Designing a minibinder against SecB

A tyrosine sits among the helical residues of one site on SecB, the protein-export chaperone of Micavibrio aeruginosavorus. The site also takes in strand and loop residues, and the candidate partner is a 78-residue minibinder.

Target sequence: MTDASTQSAPLDVRPMPLTIHAQYVKDVSFENPNAPHSLRPSADKPEIKVNVNMELNGLPENPGSPQMYEVSLRLRCASKRGDTTLFVAEIEYAAAVSAGEGVAQETMHPLMLIEVPRLIFPFARQILGDLTQQAGYPPLLIGPIDFQQLYIQRFAPDLQQKADEMARA

Starting binder: GYEEDEDDDKDEDEKKKKKKIKELLKILIILEKLLIKLEKLMKKNGDGEDAKEAKELYREAKVIVKIVIRRLRRLMAQ

This is the structural model for those sequences.
């Protein structure tokens, strides 16, 4: 029983292996190319396409401080009705983070690119919702994103490419 | 009706899960081939800098393999 297991066993609370030092917008763009006509009520539901990209960059070292990284989450949303574009919105939202002690070097990349995007995505999603509402559309609400799956699909080929380059050298 | 809505949601969720599993299996095959390639590179290059880089990539690839296997187990248990 879930309650009994939680209450009867020691709570397995591990310290978060990440510290988020700052969150910020790096870039925002919005296009509303067919307004005001595209704002007209329509029985045809718009089709929304979402593209998600994540990046990890090391930040300059500061003596006496842990190594810090910038994790960037880029969301691009395009809404269309038939051949007519309603809007195109893009946000690059980022966090400055550091890893806790004991995080193995080889686990840094997936830790940073799975867990950090998961944590900051709701903020980026809210900004996109606000932008679309101000643009005259119903606020866009992007559904949950499976960042673990996305990481695996995006970054396993990168390792293969690195190995291929190494074999040529 | 309501039953149709539940059936539609359930079918869509199962379709997404099967797609995720298929994609993970393809990636696992790629990673297994990659590990074999990296083992060969480590043997070919001995103790040089290229062998060190190959060992680092090997460790990174093994971490991703563990993530893929844990993800597959979770999806199959649902």
């Amino acid at each position: 029983m879930t309650d009994a297991s939680t209450q009867s066993a020691p709570l397995d609370v591990r310290p978060m292996p990440l510290t988020i030092h700052a969150q910020y917008v790096k870039d925002v763009s919005f296009e509303n190319p067919n307004a005001p006509h595209s704002l007209r009520p329509s029985a045809d539901k718009p089709e929304i396409k979402v593209n998600v990209n994540m990046e990890l960059n090391g930040l300059p070292e500061n003596p006496g401080s842990p190594q810090m990284y910038e994790v960037s989450l880029r969301l691009r949303c395009a809404s269309k009705r038939g051949d007519t574009t309603l809007f195109v919105a893009e946000i690059e939202y980022a966090a400055a983070v550091s890893a806790g002690e004991g995080v193995a070097q080889e686990t840094m990349h997936p830790l940073m690119l799975i867990e950090v995007p998961r944590l900051i995505f709701p903020f980026a999603r809210q900004i996109l919702g606000d932008l679309t509402q101000q643009a005259g559309y119903p606020p866009l609400l992007i559904g949950p994103i499976d960042f673990q799956q996305l990481y695996i699909q995006r970054f396993a080929p990168d390792l293969q490419q690195k190995a291929d380059e190494m074999a040529r050298a | 009706g309501y039953e149709e809505d539940e059936d539609d949601d359930k079918d869509e969720d199962e379709k997404k899960k099967k797609k995720k599993i298929k994609e993970l299996l393809k990636i696992l095959i790629i990673l297994e081939k990659l590990l074999i390639k990296l083992e060969k590179l480590m043997k070919k290059n001995g103790d040089g800098e290229d062998a060190k880089e190959a060992k680092e990539l090997y460790r990174e690839a093994k971490v991703i393999v563990k993530i893929v296997i844990r993800r597959l187990r979770r999806l199959m248990a649902q």

Every structure and outcome here is computed rather than measured, so statements about binding are a model's predictions. Each mutant carries one or more swaps in the binder and is compared with the current lead, the best design up to that point. At the outset this is the starting binder, which the model cannot place reliably on SecB.

1. What does Glu53Ala+Val68Tyr do in the binder's second helix, where neither old residue has a known partner on the target? The mutant ranks lower and is dropped. Its position on SecB is still uncertain, so no contact can explain the cost of removing a charge and adding a bulky ring.

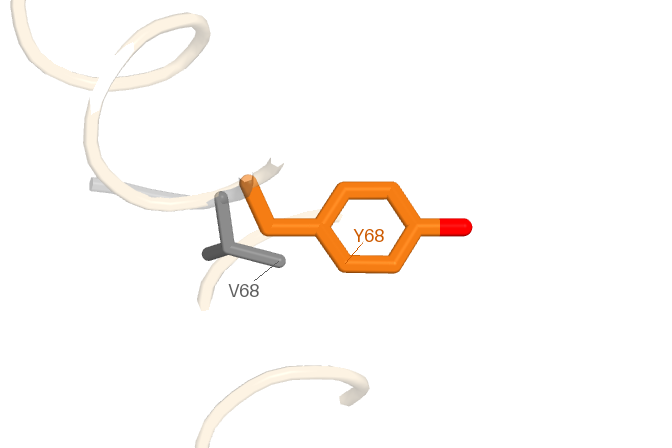
Val68Tyr with the old binder overlaid on the new pose, in colours used for all close-ups: old side chain gray, new one orange and target residues blue, though none is near enough to draw here. Each close-up shows one of several predicted models, with close polar atoms joined by dashes; a bond that most other predictions lack is treated as absent in the text.

2. How does Glu4Ile fare in the binder's N-terminal strand, at another position with no dependable contacts? Predicted binding is improved, and this becomes the current lead. Ile4 has no consistent partner on the target in this model, so the contacts leave the gain unexplained. Isoleucine's general preference for strands may help.

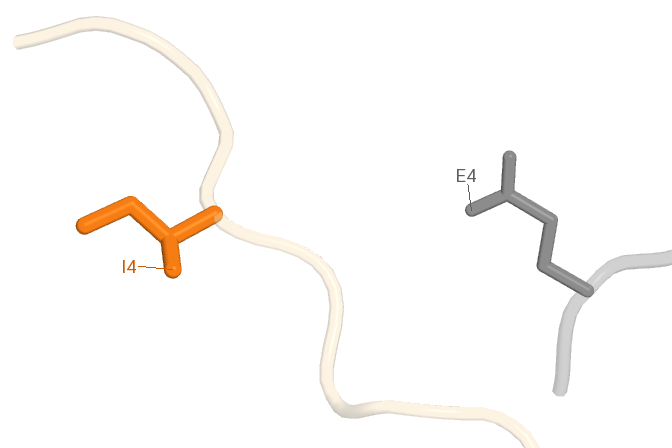
Glu4Ile with the old binder overlaid on the new pose and no target residue within drawing range.

3. What comes of Glu60Phe+Val68Thr in the second helix, where Glu60 rests against the target's Leu159 and Val68 against its Ile152? The mutant ranks higher, and both swaps are kept. Phe60 retains Leu159 and also reaches the target's Glu106 and His109, while Thr68 stays against Ile152. A ring probably suits the leucine better than a carboxylate does, though neither swap is tested alone.

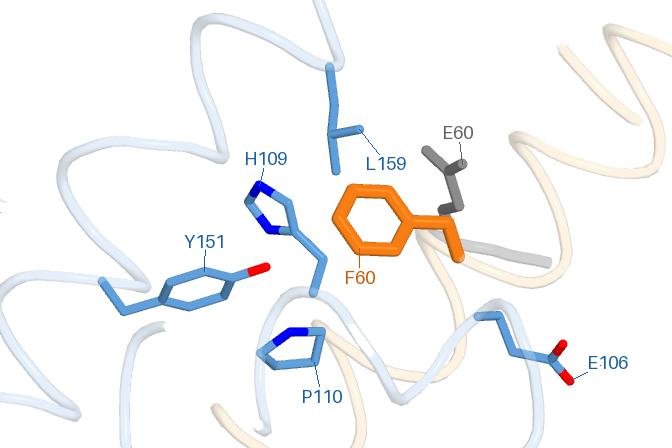
Glu60Phe with target residues Glu106, His109, Pro110, Tyr151 and Leu159.

4. In the same helix, Ile64 touches the target's Tyr151, while Arg71 forms a salt bridge with its Asp146 and leans on its Gln148. What follows from Ile64Leu+Arg71Gln? The pair is predicted to strengthen binding greatly and becomes the current lead. Leu64 contacts both Tyr151 and Ala156 of SecB, and the binder's Phe60 trades His109 for Tyr151. Gln71 hydrogen-bonds to the target's Asp146, Gln148 and Gln149 and touches Ile152. A better fit around the tyrosine may contribute, as may an amide that can both donate and accept hydrogen bonds.

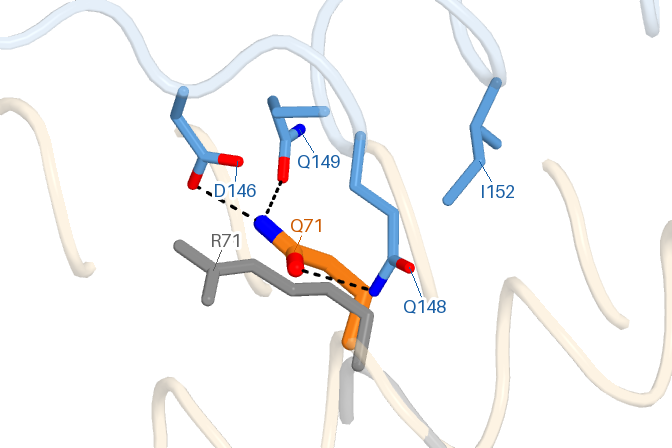
Arg71Gln with target residues Asp146, Gln148, Gln149 and Ile152.

5. Also in the second helix, Ile67 lies against the target's Pro110, Ile114, Gln148 and Ile152, and Arg70 only grazes Gln148. Where does Ile67Leu+Arg70Glu rank? It ranks higher and takes over as the current lead. Leu67 keeps the nonpolar partners, adds Tyr151 and makes a backbone hydrogen bond to Gln148. Glu70 also bonds to Gln148, while the binder's Gln71 stops doing so. Leucine's shape may suit this hydrophobic patch better, but its share cannot be separated from the glutamate's.

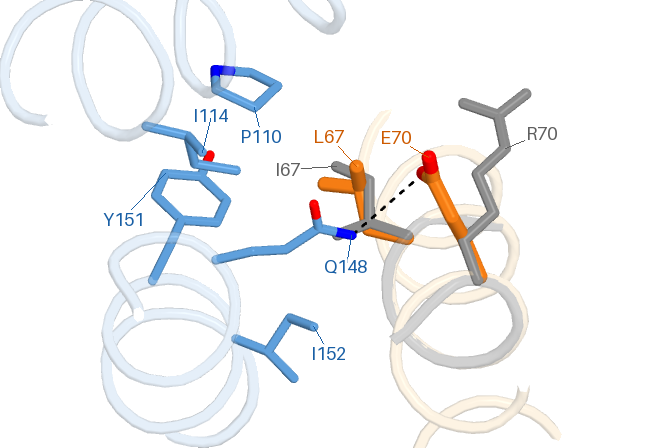
Ile67Leu+Arg70Glu with target residues Pro110, Ile114, Gln148, Tyr151 and Ile152.

6. Leu41 in the binder's first helix meets the target's Met166 and Ala167, and Leu75 in the second brushes its Asp146 and Gln149. What does Leu41Met+Leu75His bring? Predicted binding is essentially unchanged, so the current lead stays. Met41 keeps the same partners, as might be expected of a similar nonpolar side chain. His75 gains a hydrogen bond to Gln149, but the binder loses some contact with the target's Gln153 and Met166.

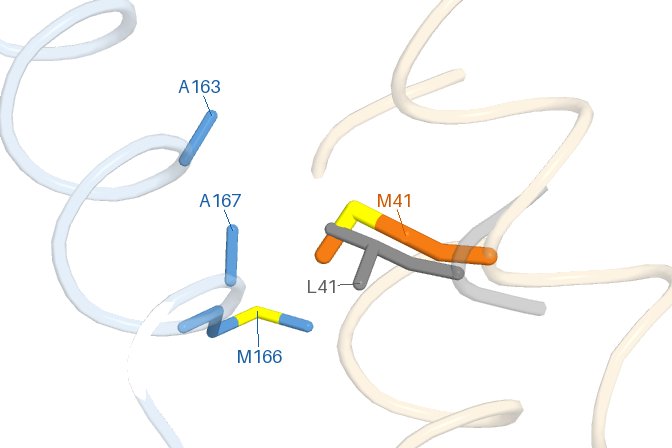
Leu41Met with target residues Ala163, Met166 and Ala167.

7. What about Leu41Ala+Gln71Val, given that Leu41 covers the target's Met166 and Ala167, and Gln71 bonds to its Asp146 and Gln149 while touching Gln148 and Ile152? This mutant is predicted to weaken binding and is set aside. Ala41 hardly reaches Met166, and Val71 keeps only a contact with Gln148. The binder's Lys20 also loses its salt bridge to Asp146. Either smaller side chain could be responsible, since alanine covers little surface and valine's side chain cannot hydrogen-bond.

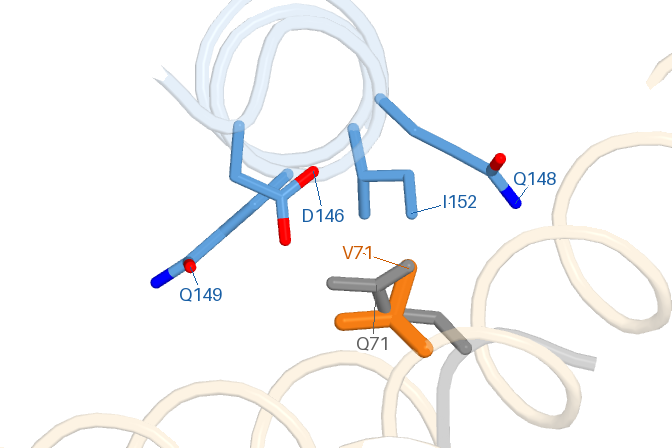
Gln71Val with target residues Asp146, Gln148, Gln149 and Ile152.

8. How does the second helix take Val63Gln, at a position that sits against the target's Glu106? The mutant ranks about level with the current lead and is not adopted. Gln63 touches the same glutamate, while the binder's Phe60 exchanges the target's Tyr151 for Gln105 and His109. Position 63 seems able to hold either a small nonpolar side chain or a neutral polar one.

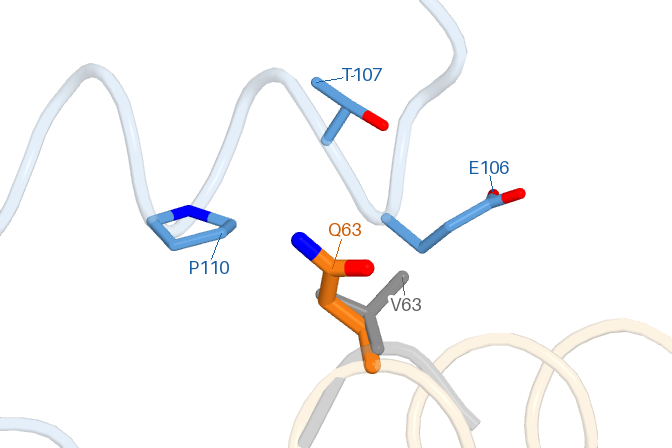
Val63Gln with target residues Glu106, Thr107 and Pro110.

9. Lys20 in the first helix pairs with the target's Asp146 and touches its Gln149, and Glu53 in the second lies against its Met166. What is the effect of Lys20Thr+Glu53Leu? Predicted binding is reduced, and neither swap is kept. Leu53 still meets Met166 and Thr20 still meets Gln149, but the salt bridge is gone. That loss is a plausible cause, although the binder's N-terminus also sheds contacts and Leu53 may play a part.

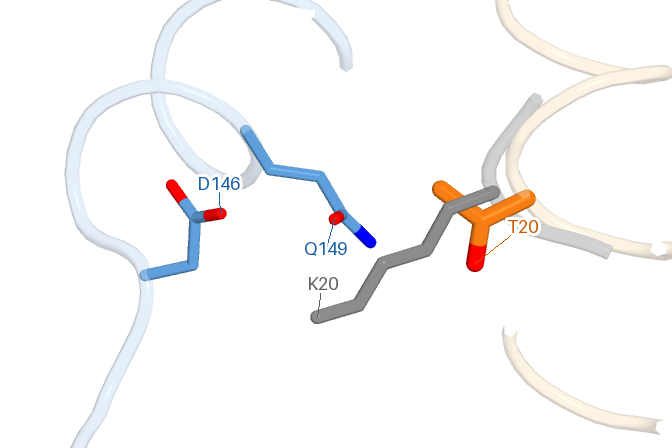
Lys20Thr with target residues Asp146 and Gln149.

10. Tyr2 in the binder's strand pairs backbone to backbone with the target's Val52, touches Leu150 and Gln153, and hydrogen-bonds to the latter. Arg59 in the second helix forms a salt bridge with the target's Glu106. What happens with Tyr2Thr+Arg59Asn? The ranking hardly moves, and the current lead stands. Thr2 keeps the backbone pairing and Leu150, while Asn59 touches Glu106 without a charge pair. Both the bond to Gln153 and this salt bridge appear dispensable.

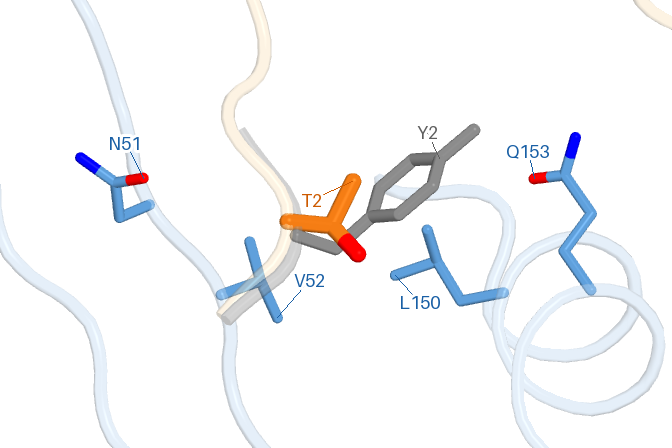
Tyr2Thr with target residues Asn51, Val52, Leu150 and Gln153.

11. Along the first helix, Leu24 lies against the target's Gln149 and Ile152, and Leu41 against its Met166 and Ala167. How does Leu24Gln+Leu41Glu compare? It ranks far lower and is discarded. Gln24 only skims the target, and Glu41 keeps its neighbours but sets a charge against their nonpolar side chains. Lost hydrophobic contact at either position, or both, is the likely reason.

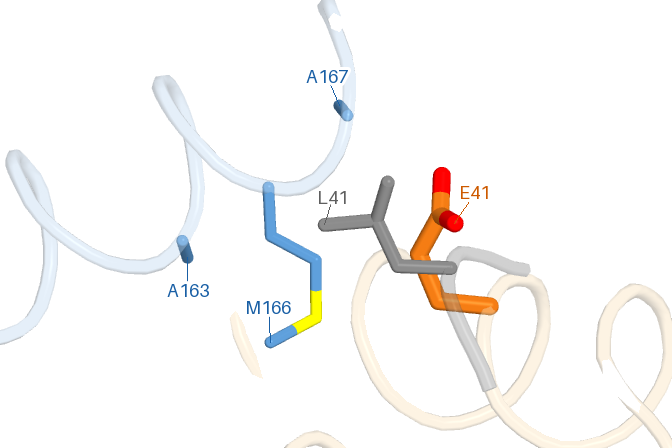
Leu41Glu with target residues Ala163, Met166 and Ala167.

12. What results from Tyr2Ile+Asp50Lys, where the binder's Tyr2 engages SecB's Val52, Leu150 and Gln153, and its Asp50, in the second helix, just brushes Met166? Predicted binding stays about the same, and the pair is not carried forward. Ile2 has no consistent contact here, and Lys50 only grazes the target's Met166 and Ala169. The charge reversal probably matters little because it lies at the fringe of the interface.

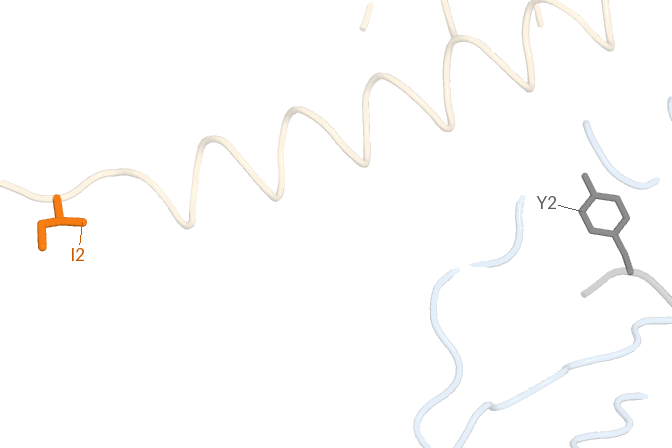
Tyr2Ile with the old binder overlaid on the new pose and no target residue near enough to show.

13. And what does Tyr2Ile do alone, replacing the same tyrosine beside the target's Val52, Leu150 and Gln153? It ranks about even with the current lead, which is retained. This time Ile2 keeps the backbone pairing with Val52 and touches both Leu150 and Gln153. Similar outcomes with and without these contacts suggest that the tip of the binder's strand contributes little.

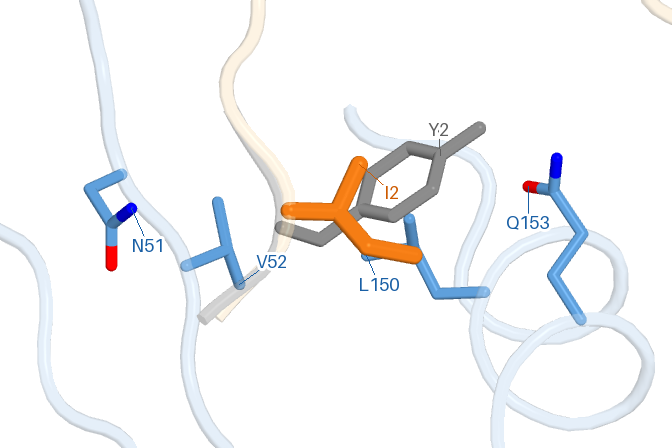
Tyr2Ile with target residues Asn51, Val52, Leu150 and Gln153.

14. Next along that strand, Glu3 rests against the target's Lys49, so what does Glu3Gln do? Predicted binding is effectively unchanged, and the swap is left behind. Gln3 finds no lasting partner, and the binder's Gly1 loses a backbone hydrogen bond to the target's Asn53. The glutamate was not in a salt bridge with Lys49, which may be why its charge is expendable.

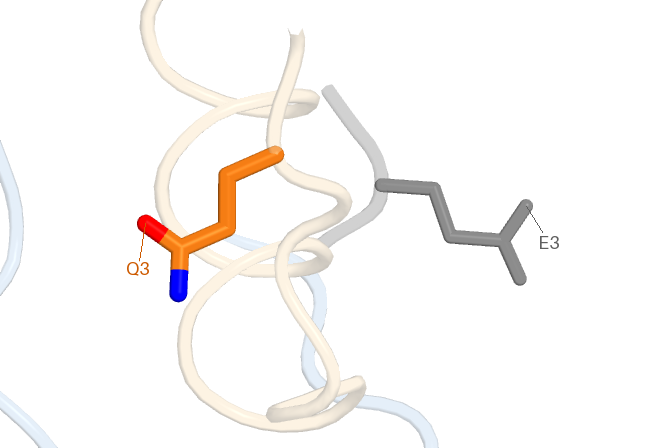
Glu3Gln with the old binder overlaid on the new pose and no target residue close enough to appear.

15. Asp5 in the strand forms a salt bridge with the target's Lys49, while Arg74 in the second helix bonds to its Gln148 and sits near the like charge of its Arg118. How does Asp5Glu+Arg74Thr turn out? It ranks much the same, leaving the current lead in place. Glu5 touches Lys49 without the salt bridge and approaches the target's Glu47, while Thr74 makes no regular contact. One repulsion may simply replace another, or these polar contacts may count for little.

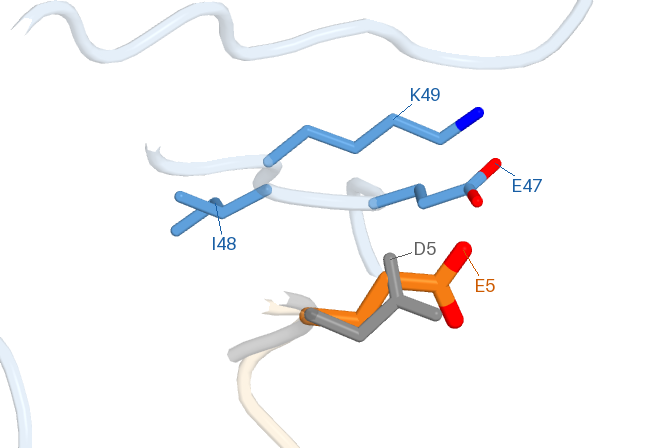
Asp5Glu with target residues Glu47, Ile48 and Lys49.

16. What is the outcome of Leu34Gln+Glu53Val, with Leu34 of the first helix against the target's Leu159 and Gln160, and Glu53 against its Met166? Predicted binding shows no clear change, and neither swap is adopted. Gln34 keeps only Gln160, but the binder's Ala61 now touches Leu159 and its Phe60 reaches the target's Phe155, perhaps compensating. Val53 stays on Met166. That tolerance of a nonpolar residue hints that losing Lys20 was the costlier change in mutant 9.

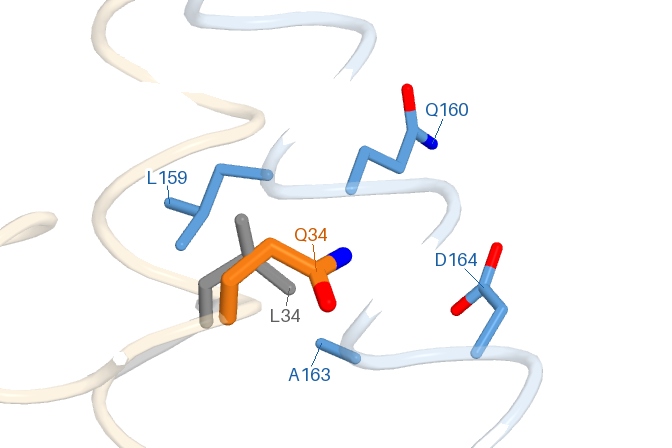
Leu34Gln with target residues Leu159, Gln160, Ala163 and Asp164.

17. Tyr2 lies along the target's Val52, Leu150 and Gln153, and Ile30 in the first helix touches its Gln160. Where does Tyr2Val+Ile30Met land? The mutant ranks roughly alongside the current lead and does not replace it. Val2 preserves the backbone pairing and the Leu150 contact, again suggesting that the ring is optional. Met30 extends to the target's Ala156 with no evident net benefit.

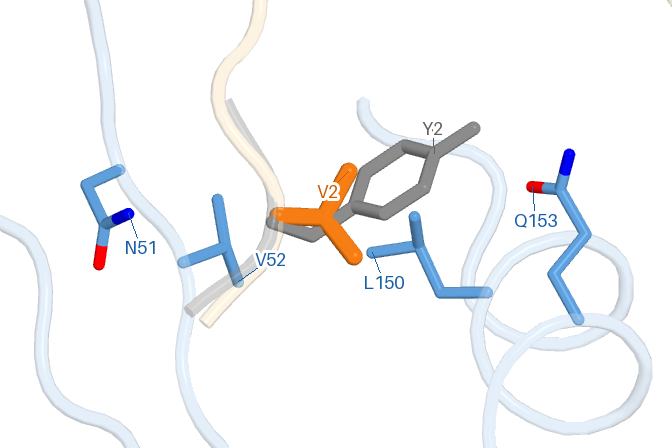
Tyr2Val with target residues Asn51, Val52, Leu150 and Gln153.

18. In the second helix, Val63 touches the target's Glu106, and Arg74 bonds to its Gln148 close to Arg118. What does Val63Lys+Arg74Tyr do? It is predicted to weaken binding sharply and is dropped. Lys63 meets Glu106 and Pro110 without forming a salt bridge, Tyr74 has no stable partner, and the binder's N-terminus loses contacts. Gln63 and Thr74 were tolerated, so a charge beside the proline or the bulk of the ring may be to blame. The contacts do not settle which.

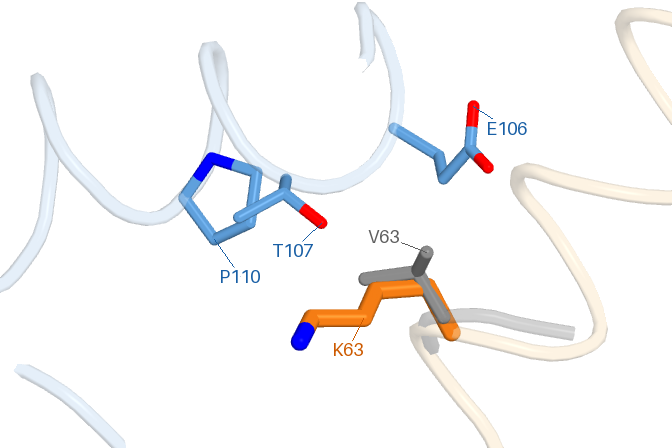
Val63Lys with target residues Glu106, Thr107 and Pro110.

The best design overall is mutant 5, carrying Glu4Ile+Glu60Phe+Ile64Leu+Ile67Leu+Val68Thr+Arg70Glu+Arg71Gln. It ranks far higher than the starting binder, and the model places it on SecB with confidence.

Final binder: GYEIDEDDDKDEDEKKKKKKIKELLKILIILEKLLIKLEKLMKKNGDGEDAKEAKELYRFAKVLVKLTIEQLRRLMAQ

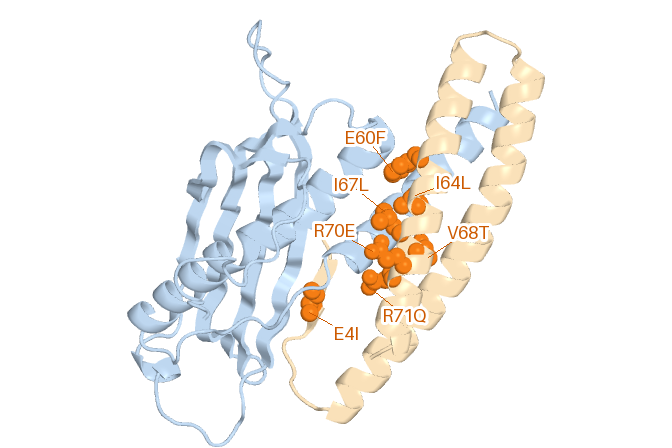
The whole final complex, with the target pale blue, the binder pale orange and side chains that differ from the start as orange spheres.

The predictions favor a hydrophobic helical face around SecB's Tyr151. The binder's Phe60, Leu64 and Leu67 all touch that ring, and between them cover the target's Pro110, Ile114, Ile152, Ala156 and Leu159. Next to this core, they favor hydrogen-bonding side chains: Glu70 for the target's Gln148, Gln71 for its Asp146 and Gln149, and a positive Lys20 for Asp146. The first helix appears to need sizeable nonpolar residues, with Leu24 against the target's Ile152 and leucine or methionine at position 41 against its Met166 and Ala167.

The modelled binder also pairs its N-terminal backbone with the target's Ile48, Val50 and Val52, and sets Ile4 against Ile145. Isoleucine is favored over glutamate at position 4, whereas binder positions 2, 3, 5, 50 and 59 tolerate the changes tried.

The predictions argue against a polar residue at binder position 24, alanine or glutamate at 41, valine at 71, loss of the charge at 20, and lysine at 63 with tyrosine at 74. Each of these warnings comes from a paired swap, so it is firmer for the pair than for either member.